User: The target is a thioesterase-like protein, possibly a single domain of it, and the binder is a 68-residue minibinder.

Target sequence: MSGLVKFRQRVRPEWIDYNGHLSEAYYVLVFGFATDAVMDQLGLDETYRTETGCSLYTVEAHVRYLREVPPDSELVVTTRIVGGGPKKLRLCHEMVVEGVLVSTEEILALHVDSARGRSAPFPEKVAARIAELTEEPPEYAGRAIG

Starting binder: GPEDEEYDALRQRLVRGGFPLTLHLAMPVSMQRPDPYHVVEVLQQRLPDLRLVGFEYRRATDADAFNR

Co-folded model of the target and the binder:
């Protein structure tokens, strides 16, 4: 059982393009929602951002589109923490519809202190939780994200 | 891959100017009428502080998308 909760999103009618499938843009938006859910679970939530002035920023994303998604589908995004460092986090999101993988996103995110204008280490509790949840990357991860 | 030093330098130049992102899209060669620039338009409209500092788009088979 994964330590991170799955993110679920039903495709909205306005996300469907003129070809009758989920527009490419909205895969990426849903992955963004999934990243927000992970940040919340790690304690990098709105309160954290307001109180510390620090947040996690996605600085690189590699999206693979594998299958078209029909209207009114339920998107289920599973996320794995696959690496990082004291100031950065690597995530792999997998989007599934009815048991079929339809898209993946690999991200590199940086923990940033806005007042200092540079990356900063994760707080000890966050770093410990990240370490606890980190898994081996899937076979396809690590390409094109340098 | 990018070193921490490279990303720190980029962040220092761009953090005050918004949310920087490098985005790579791999779309299968079977996809009809892909519109990768619409992806950028939607993201910028929904995330107005987003600054796209790098954008790459490619058509790929599943194998190329996962092994490149």

What is the site like?

Expert: It includes a target strand running from S55 to Y65, a helical surface from E24 to D36, and nearby strands and loops, with a mix of nonpolar and charged side chains. All structures and outcomes here come from comparing computer predictions of the interface, not from measurements.

User: Does R11G+P34I make the starting design a weaker binder?

Expert: Binder R11 is in the first helix and P34 in a loop, but the starting design has no reliable placement on the target, so their contacts are unknown. The mutant is predicted to be no weaker, just about equivalent. It also lacks a dependable pose, and the starting design remains the current lead.

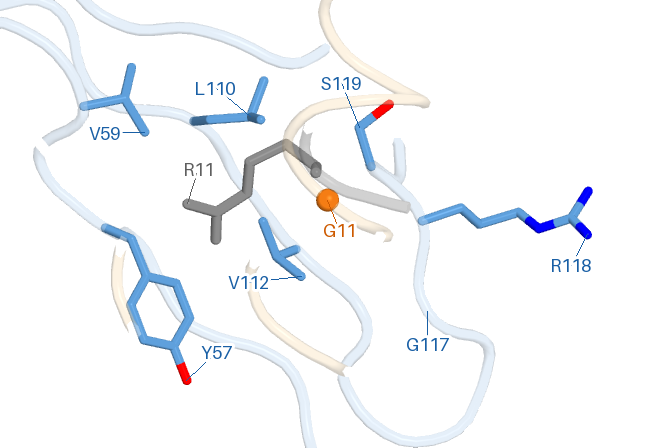
R11G is shown near target Y57, V59, L110 and V112, with the old side chain gray, the new one orange and target residues blue. Dashes in these pictures mark polar contacts in a single prediction; the description keeps to bonds found in a majority of the models.

User: For G1S+M27I+R33K, which way does binding move?

Expert: Binder G1 and R33 are in loops and M27 is in the first strand, none with known partners. Predicted binding moves in neither direction. These fairly conservative changes leave the placement unresolved and are not kept.

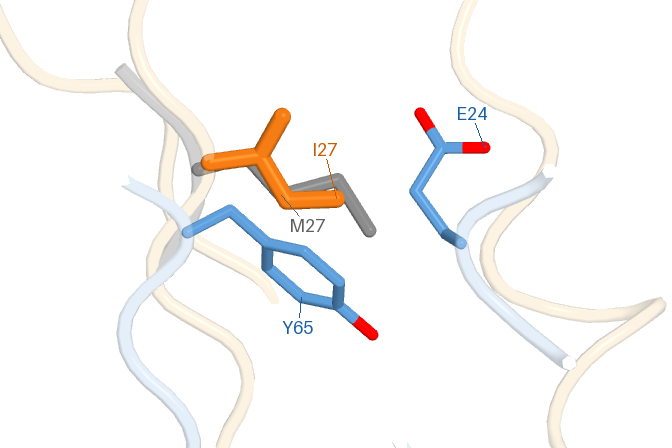
M27I is shown with target E24 and Y65.

User: What is the expected outcome of L21Q+D35E?

Expert: Binder L21 lies in the first strand and D35 in a loop, again without assignable contacts. Binding is expected to diminish. Losing a nonpolar strand residue could be the cost, but with two changes and no trustworthy pose, that is a guess.

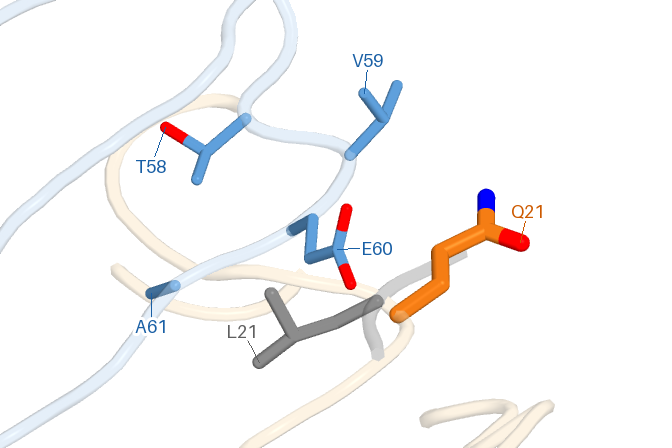
L21Q is shown with target T58, V59, E60 and A61.

User: Might P28I+D62G weaken binding?

Expert: Both are binder loop positions whose partners are unknown. Yes, the prediction is a weaker binder. Removing a proline and adding a glycine can each loosen a backbone, though the mutant has no settled interface to support that explanation.

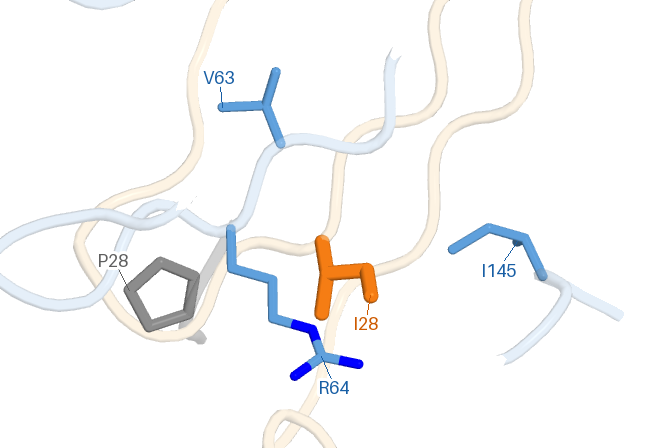
P28I is shown with target V63, R64 and I145, the old binder overlaid on the new pose.

User: In which direction does L23A take binding?

Expert: Binder L23 sits midway along the first strand, with no established contacts. The predicted direction is downward. Alanine offers less nonpolar surface and favors strands less than leucine, which may matter, but the placement is still uncertain.

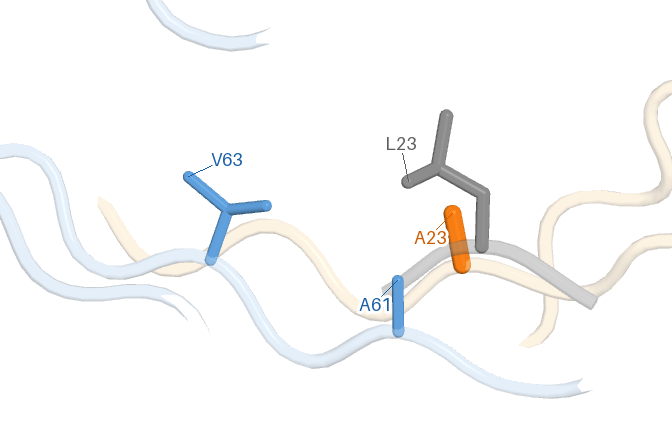
L23A is shown with target A61 and V63.

User: What should I expect from L23A+M27I?

Expert: Neither of these binder strand residues has a known partner in the current lead. Expect diminished binding, still without a reliable pose. Isoleucine generally suits strands, but it apparently cannot make up for L23A.

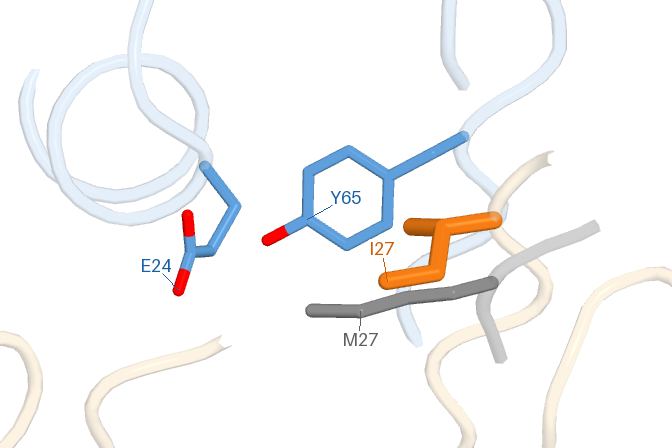
M27I is shown with target E24 and Y65.

User: I wonder whether D35N gives a weaker binder.

Expert: This removes a negative charge from a binder loop with undetermined contacts. Modelled binding is not weaker, just similar. No definite pose emerges, so the starting design is still the current lead.

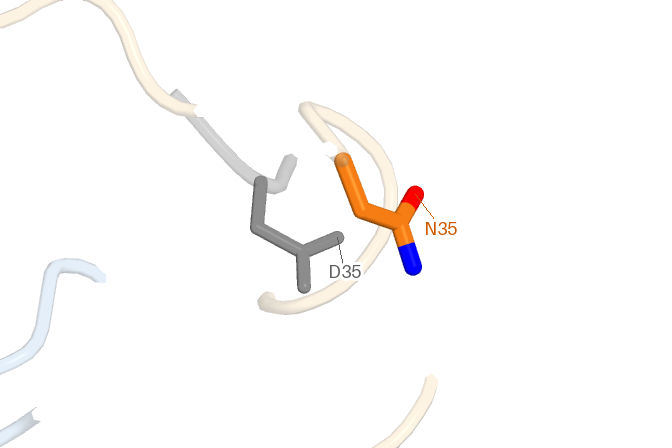
D35N is shown with no target residue near enough to draw.

User: Which way does P20A shift binding?

Expert: Binder P20 stands at the beginning of the first strand, with no assignable contacts. The computed shift is upward, and this mutant becomes the current lead. The binder now has a defined pose, in which A20 only grazes target T58 and V59.

So little contact suggests a backbone effect. Proline lacks an amide hydrogen and restricts backbone shape, so removing it may let the binder strand pair with the target strand. Farther along, the two now share backbone hydrogen bonds at target A61, V63 and Y65.

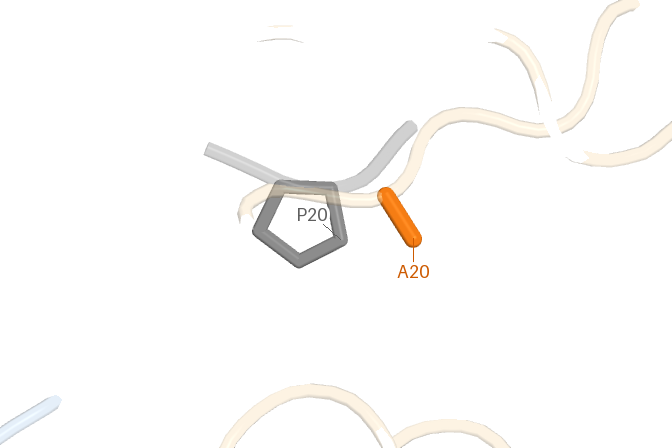
P20A is shown with no target residue near enough to draw.

User: What is the likely result of H24Y+A26E?

Expert: In the binder strand, H24 makes backbone hydrogen bonds with target A61 and V63 and rests against H62. Binder A26 pairs likewise with target V63 and Y65 and touches R64. Binding is predicted to improve, and both changes join the current lead.

Those contacts persist, while E26 adds a hydrogen bond to target H62 and a salt bridge with R64. Elsewhere, binder L25, F66 and R68 lose contacts with target Y65, R64 and R143, respectively. An acid beside histidine and arginine plausibly explains the gain, though its share cannot be separated from that of Y24.

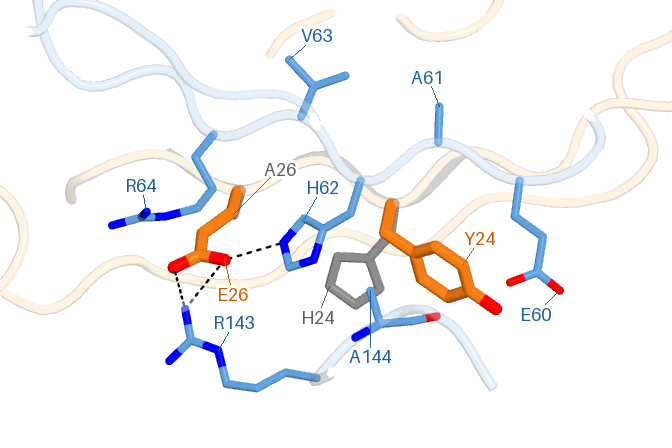
H24Y+A26E is shown with target E60, A61, H62, V63 and R64.

User: Would V42N make this a weaker binder?

Expert: Binder V42, in the second helix, nestles against target A25, Y26 and L29. Yes, it is predicted to be far weaker, and the binder no longer has a reliable placement. Asparagine probably puts a polar amide into a nonpolar patch that cannot replace its hydrogen bonds to water. Valine stays.

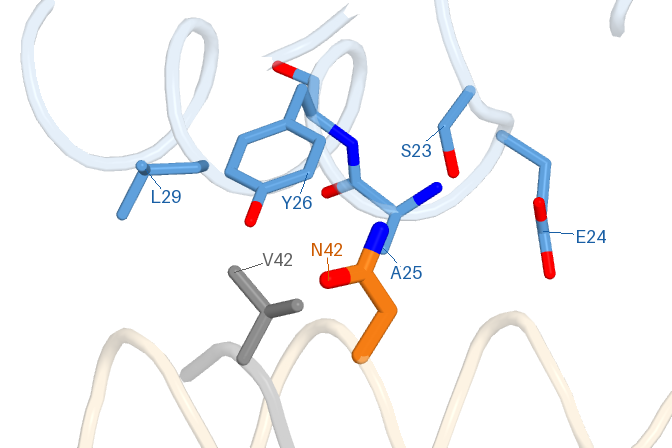
V42N is shown with target A25, Y26 and L29, the mutant overlaid on the earlier design's pose.

User: For V39I, what is the direction of any change?

Expert: Binder V39, on the same helix, lies against target E24, A25 and V28. Predicted binding goes up, and the change is carried forward. I39 keeps the same partners, and binder M31 gains contact with target E68. The extra carbon probably fills the space between the helices more snugly.

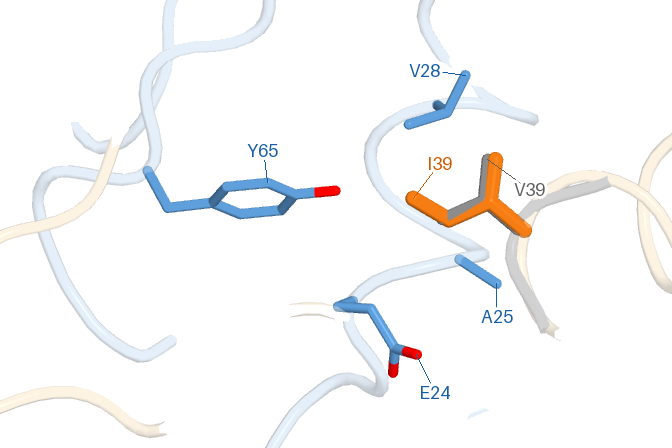
V39I is shown with target E24, A25, V28 and Y65.

User: What outcome is expected for A65V?

Expert: Binder A65 is in a loop near the chain's end and has no lasting target contact. Binding is expected to stay about the same. Valine finds no steady partner either, which probably explains why, and the current lead stands.

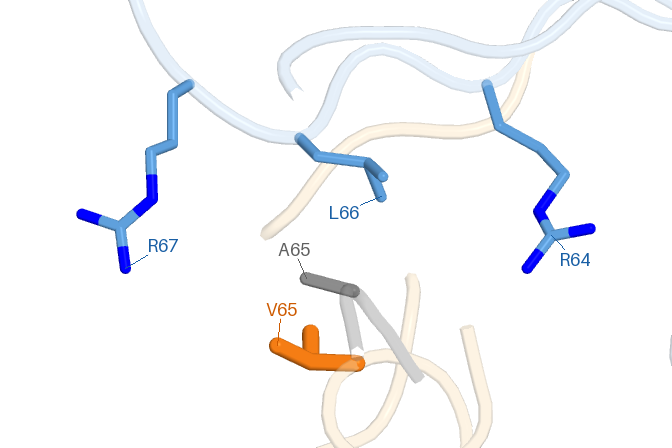
A65V is shown with target R64, L66 and R67.

User: Can you tell me whether Y7R+F19R+T22I weakens binding?

Expert: Binder Y7, in the first helix, has no consistent partner. Loop residue F19 leans on target Y57, and strand residue T22 makes backbone hydrogen bonds with target V59 and A61. The mutant is in fact predicted to be stronger, and becomes the current lead.

R7 forms a salt bridge with target E60. R19 still lies against Y57 and adds hydrogen bonds to target S55 and the L56 backbone, while I22 preserves the strand pairing. Binder R11 now touches target L108, though it also approaches the like charge of K88. Arginine seems to suit this area because its long stem can pack while its tip reaches polar groups, but no single change can take the credit.

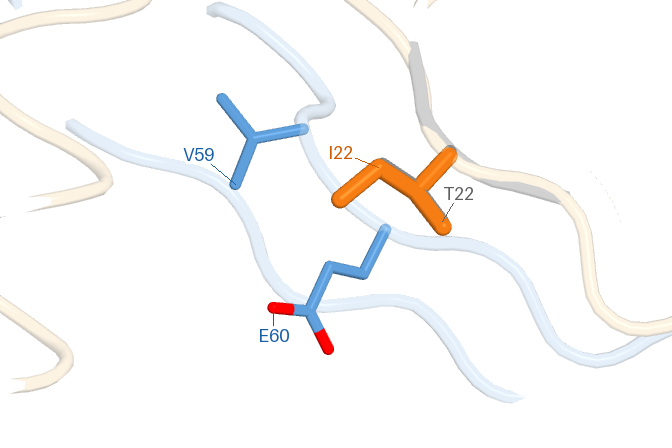
T22I is shown with target V59 and E60.

User: Which way does binding go with E3R+Q32P?

Expert: Binder E3, in the first helix, has no stable target contact, and loop residue Q32 only brushes target Y18 and N19. Binding goes upward in the prediction, so both changes enter the current lead.

Neither new residue holds on to the target, so their own contacts do not explain the gain. Elsewhere, binder R11 gains a hydrogen bond to the target G146 backbone, and target E60 gains packing from I22 and a hydrogen bond from Y24. Binder Q12 loses its contacts with target G117 and R118. A stiffer loop or altered charge may subtly reseat the binder.

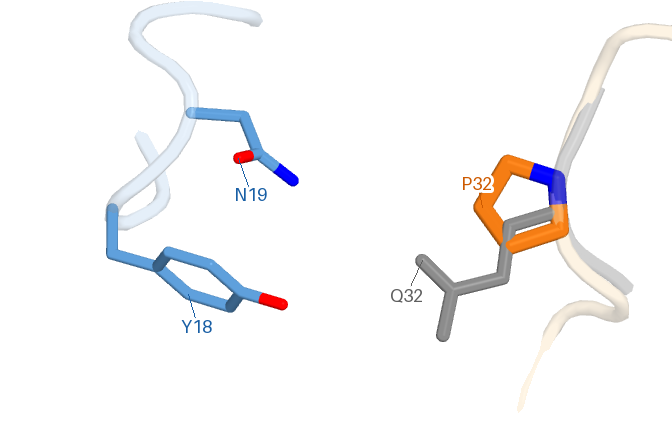
Q32P is shown with target Y18 and N19.

User: What do you expect of I22V+H38R?

Expert: Besides pairing with the target strand, binder I22 presses against target E60. Binder H38, in the second helix, hydrogen bonds to target E24 and touches A25. Binding is expected to diminish, so neither change is kept.

V22 retains the backbone bonds but loses the E60 contact, and R38 merely skims target E24, A25 and Y26. Binder R7 loses its salt bridge, and R11 loses its packing against target V59 along with its closeness to the like charge of R90. Either change could be responsible. Notably, an arginine near a glutamate does not guarantee a salt bridge.

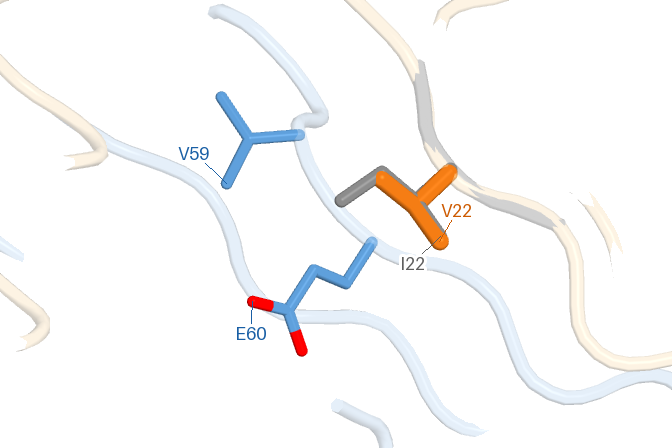
I22V is shown with target V59 and E60.

User: Is V15A+A65V a weaker binder?

Expert: Binder V15, in the first helix, sits against target Y57, L110 and V112, while A65 has no steady partner. Yes, it is modelled as weaker, and the current lead stays. A15 hardly reaches Y57 and V112, and V65 remains unengaged. The hydrogen bonds from binder R11 to target G146 and binder Y24 to target E60 disappear, although Q12 regains contact with target R118. Since A65V made little difference earlier, V15A is the likelier cause.

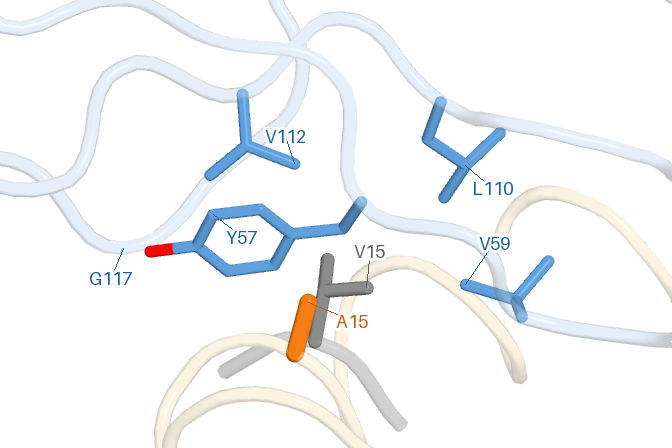
V15A is shown with target Y57, V59, L110 and V112.

User: And the direction for V15A alone?

Expert: Binder V15 starts from the same contacts with target Y57, L110 and V112. Predicted binding goes downward, so valine is retained. A15 keeps only a faint contact with Y57. Binder D8 stops packing against target K88, and R11 loses its bond to target G146 and its proximity to R90. This change is enough to do harm by itself, probably because a methyl group cannot cover that nonpolar patch.

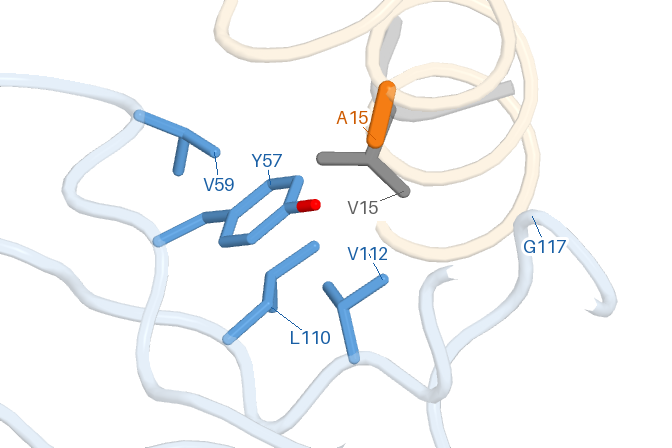
V15A is shown with target Y57, L110, V112 and G117.

User: Which design comes out best overall?

Expert: The current lead, carrying E3R+Y7R+F19R+P20A+T22I+H24Y+A26E+Q32P+V39I. It is predicted to bind far better than the starting design, with a confidently modelled interface.

Final binder: GPRDEERDALRQRLVRGGRALILYLEMPVSMPRPDPYHIVEVLQQRLPDLRLVGFEYRRATDADAFNR

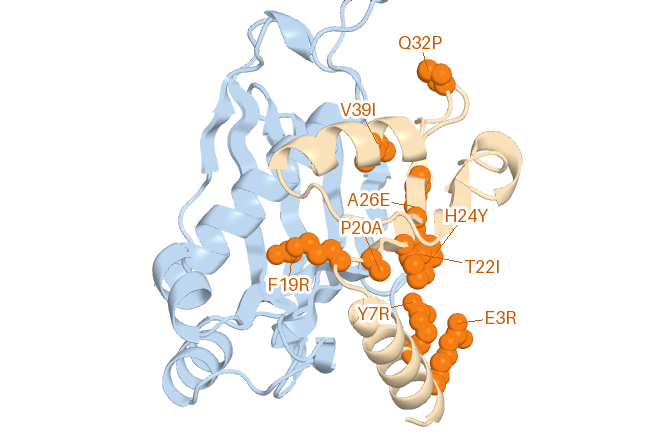
The whole final complex is shown with the target pale blue, the binder pale orange and side chains that differ from the start as orange spheres.

User: So what does this target want from a binder?

Expert: The predictions favor a binder strand whose positions 22, 24 and 26 pair backbone to backbone with target V59, A61, V63 and Y65, preceded by alanine rather than proline at 20. Binder I22, Y24 and E26 add side-chain contacts with target E60, H62 and R64, though each arrives alongside other changes.

They also favor covering two nonpolar patches. Binder V15 meets target Y57, L110 and V112, while binder I39, V42 and L43 cover the helical surface around target A25, V28 and L29. Around these, the best model uses complementary polar groups: binder R7 and R11 with target E60, D8 with target K88, R19 with target S55 and L56, H38 with target E24, and R46 with target D36.

The predictions disfavor shrinking binder V15 or L23 to alanine, the combinations I22V+H38R, L21Q+D35E and P28I+D62G, and above all polar asparagine in place of the nonpolar valine at 42.